# Nanobody interface with phosphinothricin acetyltransferase

The starting design is a 114-residue nanobody (VHH) with no well-defined position on its target, phosphinothricin acetyltransferase, so none of its contacts can be trusted at the outset. All structures and binding effects here are computed, not measured, and may be mistaken.

Target sequence: MPLTIRSAGEADAAACAAVYRPYVLDTAITFESDPPSDAEMARRIAAAVRSHAWLVAEDDGEIIGYAYAGPFAARPAYRWSCEVSVYLAVGRRRTGAGRALYRSLLPRLIDRGYRVAVAKTTLPNEASMGLHAALGFQLVGVHRNIGWKNGDWHDVAITQLDLVTDSEPPVEPC

Starting nanobody: DVQLQESGGGLVQAGGSLRLSCAASGSLLDMVTVGWWRQAPGKEREFVARIFFGDHIKLADSVKGRFTISIDSAENTLALQMNRLKPEDTAVYYCFAYFNRDYWGQGTQVTVSS

Numbering runs sequentially along each chain and follows no antibody scheme. Each variant is made from the working design, the best one so far, and compared with it.

## The CDR loops

The first variant combines F53L in the binder's CDR2 with Y98H and F99S in CDR3. None of the original aromatic residues has a reliable contact. With these mutations installed, the nanobody is predicted to be an inferior binder. Its position remains uncertain, so contacts cannot explain the loss, and the starting design stays.

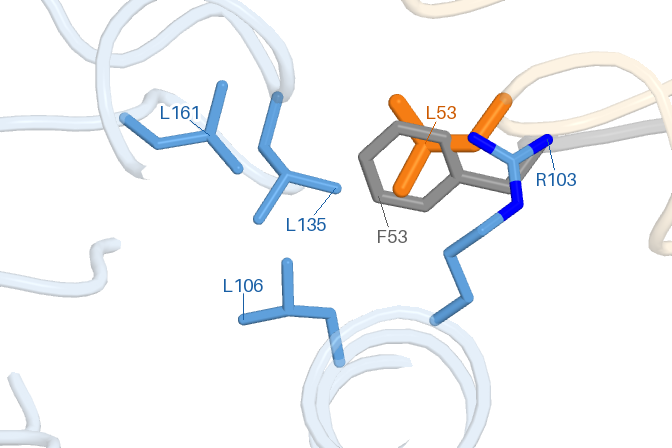
F53L near target R103, L106, L135 and L161, with the old side chain in gray, the new one in orange and target residues in blue. Here and below, any dashes link polar atoms that lie close in one sampled model; a bond that most other predictions lack is treated as absent in the text.

F53I alone replaces the same unplaced phenylalanine with a branched aliphatic side chain. The modeling suggests that this loosens binding, and the mutation is dropped. Again no dependable pose emerges. Both leucine and isoleucine keep the position hydrophobic but remove its ring, so hydrophobicity alone appears insufficient here.

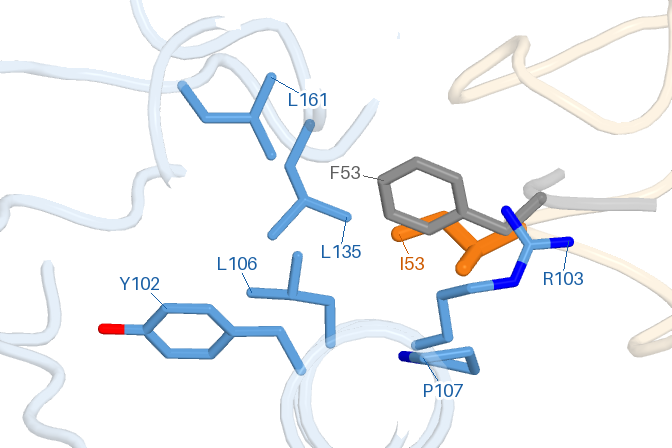
F53I near target Y102, R103, L106, P107, L135 and L161.

The next variant changes each of the binder's loops, with L29F in CDR1, G54Y in CDR2 and N100H in CDR3. The old residues have no established partners. With these in place, predicted binding is weaker than for the working design. The added rings do not settle the nanobody onto a site, leaving no structural explanation, and none is kept.

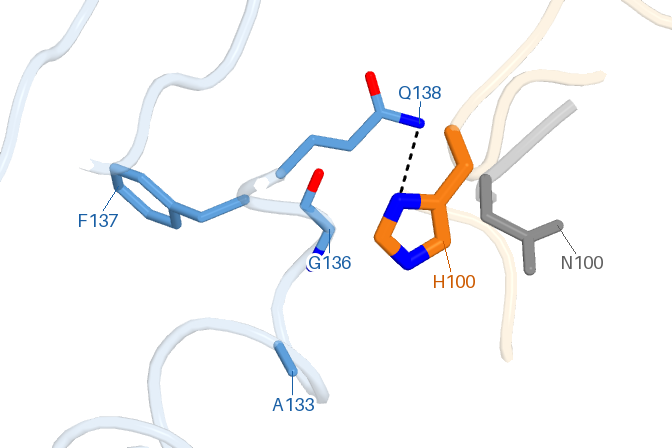
N100H near target A133, G136, F137 and Q138.

F53Y adds a hydroxyl to the binder's F53, which still has no defined contacts. The predicted interaction with the target benefits greatly, and this becomes the working design. The nanobody now takes up a well-defined pose. Y53 packs against the target's helical residues R103, L106 and L135. Its backbone hydrogen-bonds to R103, and its side chain bonds to the backbone of L135.

Because this is a single mutation, the gain belongs to the tyrosine. The likely reason is that its ring covers a largely nonpolar surface while its hydroxyl fixes the orientation, a combination that phenylalanine, leucine and isoleucine cannot offer.

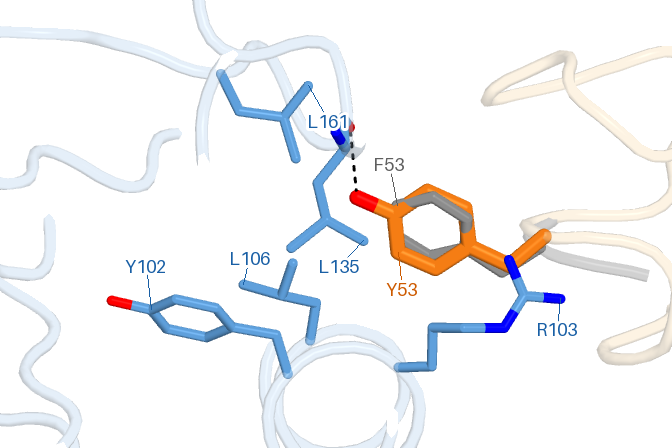
F53Y with target Y102, R103, L106, L135 and L161.

## CDR2 and CDR3 along the helices and strands

Y98G and F99Y alter neighboring CDR3 residues. In the working design, the binder's Y98 only grazes target Q138, L161 and D162, while F99 lies against A134 and G136. The predicted outcome for target engagement is a large loss, and the variant is discarded. The pose is no longer dependable. Glycine may make the loop too flexible, or the added hydroxyl may fit poorly at position 99, but the two effects cannot be separated.

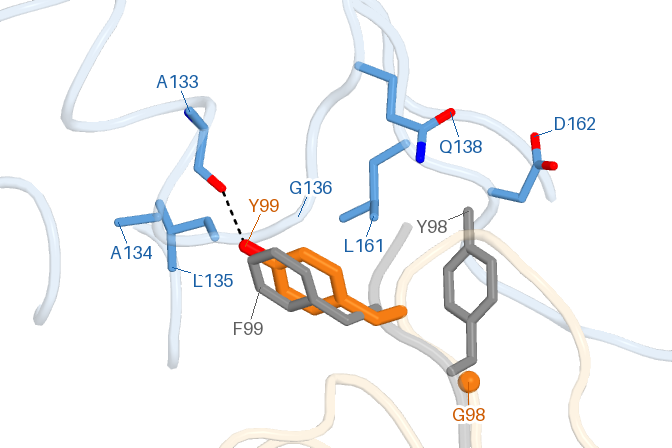
F99Y and Y98G with target A133, A134, L135, G136, Q138, L161 and D162.

F52Y, Y53L and F99M come together. The binder's F52 rests on target L106, P107 and I110. Y53 holds its hydrogen bonds and packing around R103, L106 and L135, and F99 covers A134 and G136. With this set installed, the nanobody is expected to be a far inferior binder, so the working design stands. The variant has no reliable placement. Removing the tyrosine that established the pose is a plausible cause, though the other mutations may contribute.

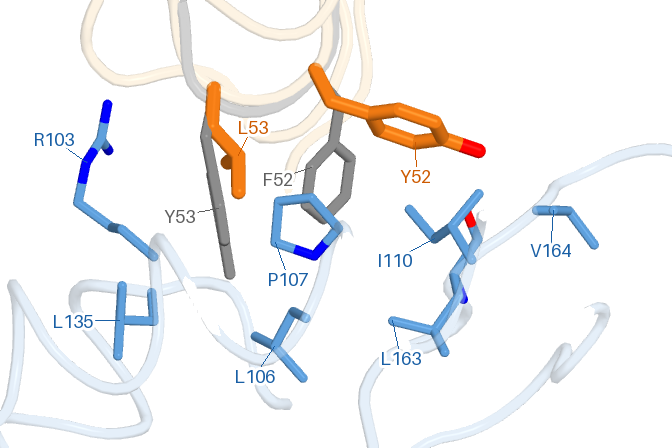
Y53L and F52Y, overlaid on the earlier design's pose, with target R103, L106, P107, I110, L135 and L163.

Another variant carries R50K, Y98W and R101N. The binder's R50 brushes target I110, Y98 lightly touches Q138, L161 and D162, and R101 has no lasting partner. The modeling suggests that these mutations loosen binding sharply, and they are set aside. The nanobody loses its defined position, which the slight original contacts do little to explain. Tryptophan may be too bulky beside the target's strands.

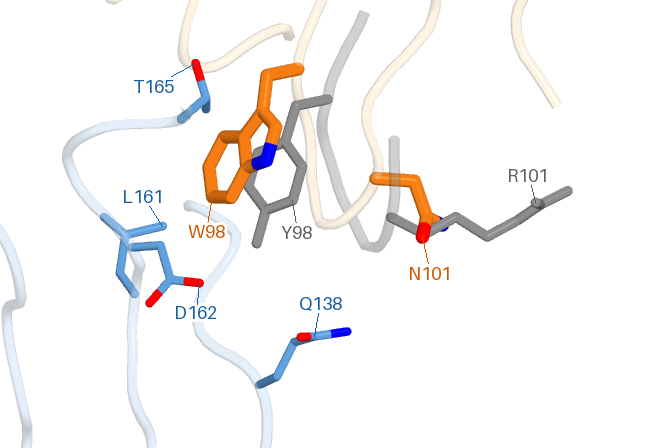
Y98W and R101N with target Q138, L161, D162 and T165.

Y98T is paired with N100Q. The binder's Y98 has only its glancing contacts with the strands, and N100 hydrogen-bonds through its backbone to target Q138. With both in place, predicted binding is stronger than for the working design, and both are carried forward. T98 just reaches target T165, while Q100 packs against G136 and Q138 and hydrogen-bonds to the backbone of F137. Glutamine's extra methylene may bring its amide within reach of that backbone, although neither mutation is tested alone.

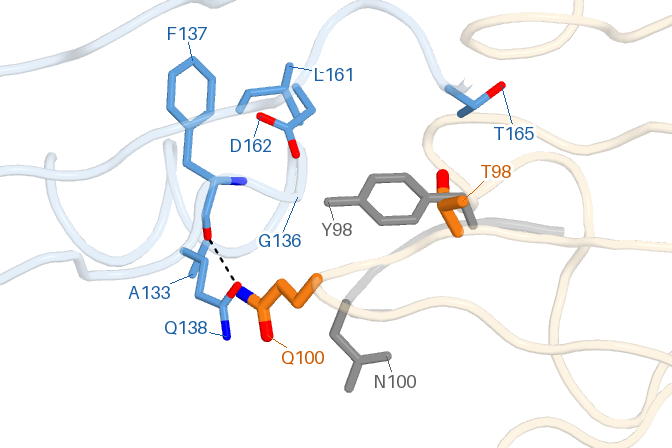
N100Q and Y98T with target A133, G136, F137, Q138, L161, D162 and T165.

Next come F96Q, T98Y and D102Y, all in CDR3, with T98Y restoring the original residue. The binder's F96 packs on target T165, T98 skims the same residue, and D102 has no steady contact. The predicted interaction benefits, making this the working design. Q96 hydrogen-bonds to target T165. Y98 now lies against L161 and D162 and bonds to the D162 backbone. The binder's new Y102 bonds to D162 and packs on T165, while its Y53 gives up packing on L135.

Tyrosine 98 sits more closely here than it did before, so its fit seems to depend on its neighbors. Replacing the binder's D102 also removes a negative charge near the acidic target D162. Either effect could help, and the credit belongs to the set.

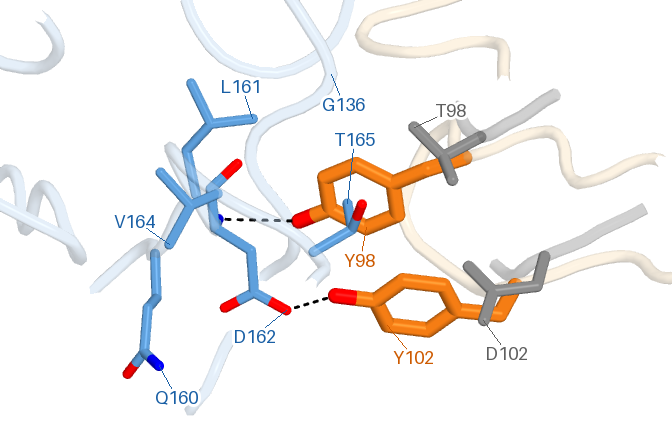
T98Y and D102Y with target G136, Q160, L161, D162, V164 and T165.

## The helix face and the D166 loop

M31L in CDR1 accompanies K58R in CDR2. The binder's M31 makes no consistent contact, and K58 forms a salt bridge with target D166. The predicted outcome for engagement is essentially no change, and the working design is retained. L31 also stays clear of the target, and R58 keeps the salt bridge. Either positive side chain appears able to serve this aspartate.

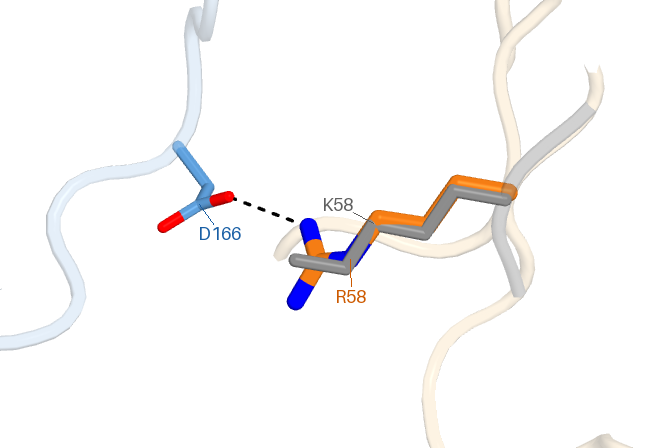
K58R with target D166.

F52W, Y53R and Y98E change both CDR2 and CDR3. The binder's F52 packs on target L106, P107, I110 and L163. Y53 packs on R103 and L106 and hydrogen-bonds to R103 and L135, while Y98 lies along L161 and D162 with its bond to the D162 backbone. With these mutations installed, the nanobody is predicted to be a much poorer binder, and none is kept. No trustworthy pose remains. Charge repulsion is one possible reason, since arginine would sit near target R103 and glutamate near D162. Tryptophan may also crowd the hydrophobic patch.

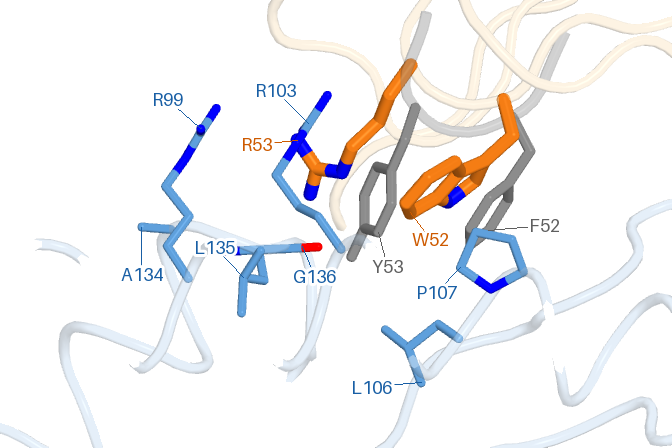
F52W and Y53R, overlaid on the earlier design's pose, with target R99, R103, L106, P107, A134, L135 and G136.

H56N is combined with F99Y. The binder's H56 packs on target P107 and hydrogen-bonds to D111, and F99 rests on A134 and G136. The modeled complex suggests that the pair greatly loosens binding, so it is not adopted. N56 makes only faint contact with P107 and D111, and the hydrogen bond is gone. Y99 keeps its packing and adds a bond to the backbone of target A133. The shorter asparagine may cost more than that bond returns, but F99Y has now appeared in two losing variants and could itself be unfavorable.

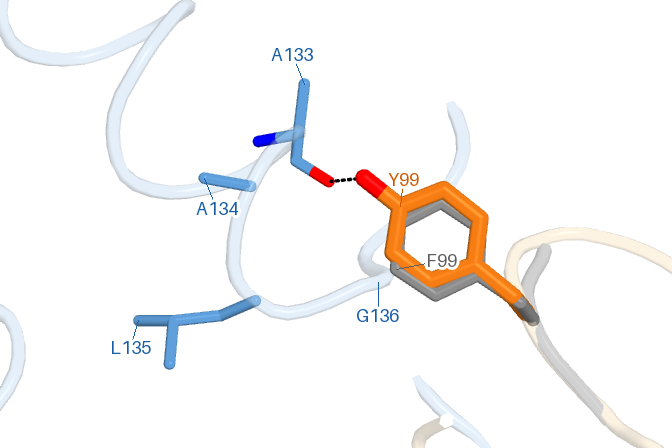
F99Y with target A133, A134, L135 and G136.

T33S and F52R follow. The binder's T33 packs on target T165, and F52 covers L106, P107, I110 and L163. With this pair in place, predicted binding is far weaker than for the working design, which stays as it is. The variant cannot be placed with confidence. Arginine probably suits the nonpolar patch poorly, and serine lacks the methyl group that may help T33 meet the target.

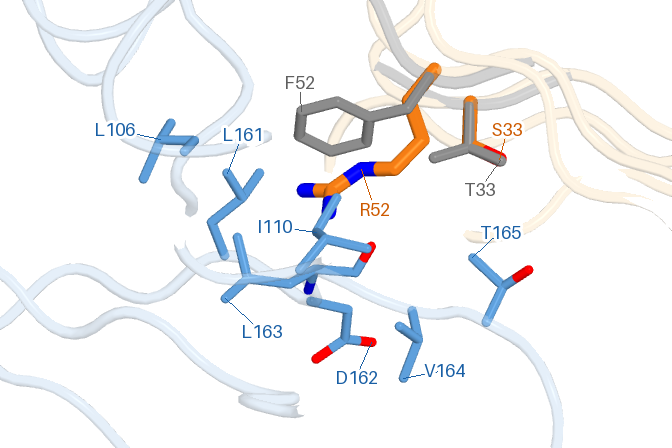
F52R and T33S, overlaid on the earlier design's pose, with target L106, I110, L161, D162, L163, V164 and T165.

The next variant has H56Y, Q100S and Y102E. The binder's H56 contacts target P107 and D111, and Q100 packs on G136 and Q138 while bonding to the F137 backbone. The binder's Y102 bonds to D162 and packs on T165. The predicted interaction suffers badly, and the variant is dropped.

Y56 still packs on the helix and bonds to target D111, but S100 retains only packing on Q138. E102 packs on and bonds to T165, without the bond to D162. Elsewhere, the binder's V32 loses target G136, and W37 loses T165 and D166. A new salt bridge from binder D30 to target R99 and renewed Y53 packing on L135 do not compensate. The nanobody seems to shift, perhaps because serine is too short and glutamate is repelled by the acidic D162 region.

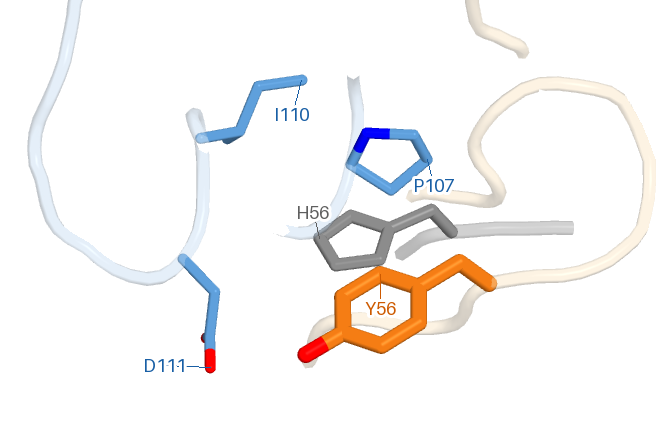
H56Y with target P107, I110 and D111.

R50N is tried together with K58R. The binder's R50 makes only marginal contact with target I110, and K58 pairs with D166. The predicted outcome for engagement is an improvement, and both mutations enter the working design. N50 has no steady contact. R58 keeps the salt bridge and now packs on target I110 and V164. In the binder's framework, W37 gains packing on target S167, and the F47 backbone bonds to that serine.

K58R brought no gain alongside M31L, when R50 was still present. Shortening residue 50 may therefore make room for R58 and let the framework approach, though R50N is never tested alone.

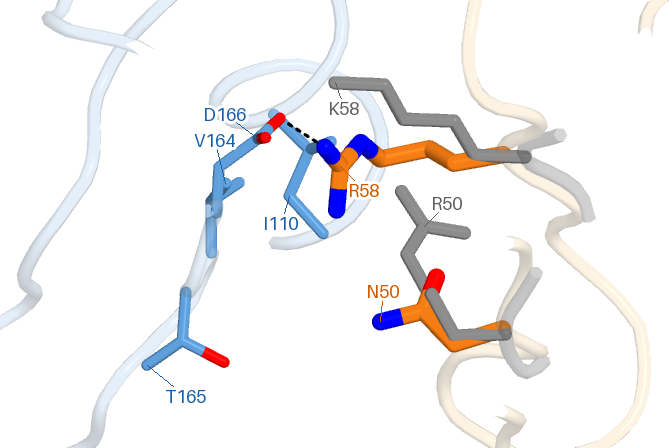
K58R and R50N with target I110, V164, T165 and D166.

## The L161–D162 strand

Y98F removes just the hydroxyl from the binder's Y98, which packs on target L161 and D162 and bonds to the D162 backbone. With Y98F installed, the nanobody is predicted to be a far inferior binder, and tyrosine is retained. F98 keeps the packing but cannot form the hydrogen bond. The binder's V32 also loses target G136, and W37 loses S167. An earlier design held its pose with threonine here, so the bond is not essential in every setting, but in this loop it appears to steady the wider interface.

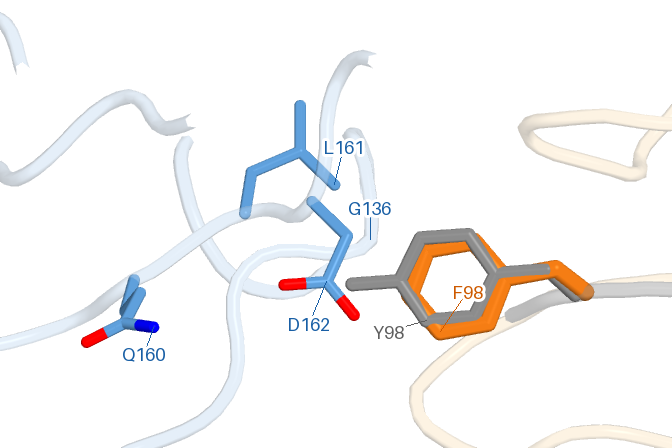
Y98F with target G136, Q160, L161 and D162.

## The complete interface

The best design overall is the variant that added R50N and K58R. It differs from the start by R50N, F53Y, K58R, F96Q, N100Q and D102Y. It has a well-defined modeled interface and is predicted to bind far better than the starting nanobody.

Final nanobody: DVQLQESGGGLVQAGGSLRLSCAASGSLLDMVTVGWWRQAPGKEREFVANIFYGDHIRLADSVKGRFTISIDSAENTLALQMNRLKPEDTAVYYCQAYFQRYYWGQGTQVTVSS

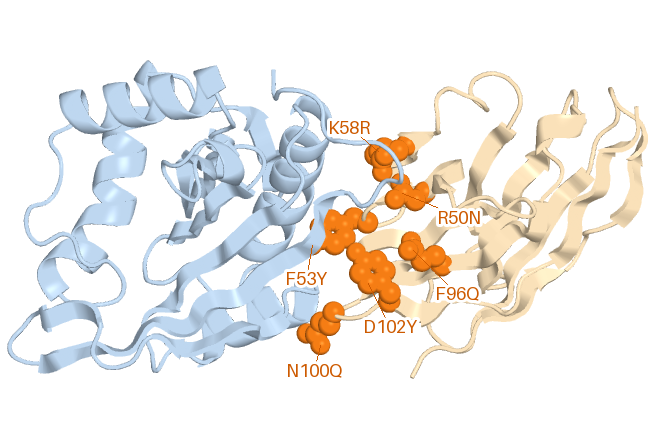
The whole final complex, with the target in pale blue, the binder in pale orange and side chains that differ from the start as orange spheres.

## What the target wants from a binder

The predictions most clearly favor tyrosines at binder positions 53 and 98, each pairing ring packing with a hydrogen bond to the target's backbone, at L135 and D162 respectively. Phenylalanine is a much poorer choice at either position in the single-mutation comparisons.

Support for the other positions comes from combined mutations and modeled contacts. Along the helix, the predictions favor binder F52 on the nonpolar patch of target L106, P107, I110 and L163, and H56 against P107 and D111. Target D166 suits a positive partner at 58, preferably arginine with the smaller N50 beside it. In CDR3, F99 covers target A134 and G136, Q100 has the length to reach the F137 backbone, and a neutral, hydrogen-bonding Y102 meets D162 and T165. The binder's V32 adds packing on target G136 and L161, while framework W37 and F47 hold the T165–S167 loop.

The predictions argue against arginine at binder 52 or 53, glutamate at 98 or 102, and shorter side chains at 56 or 100, although each was tried only with other mutations. No variant that replaces F52 or F99 improves on its parent. They also discourage giving up established packing for a new hydrogen bond or salt bridge, since variants that gain one can still lose heavily.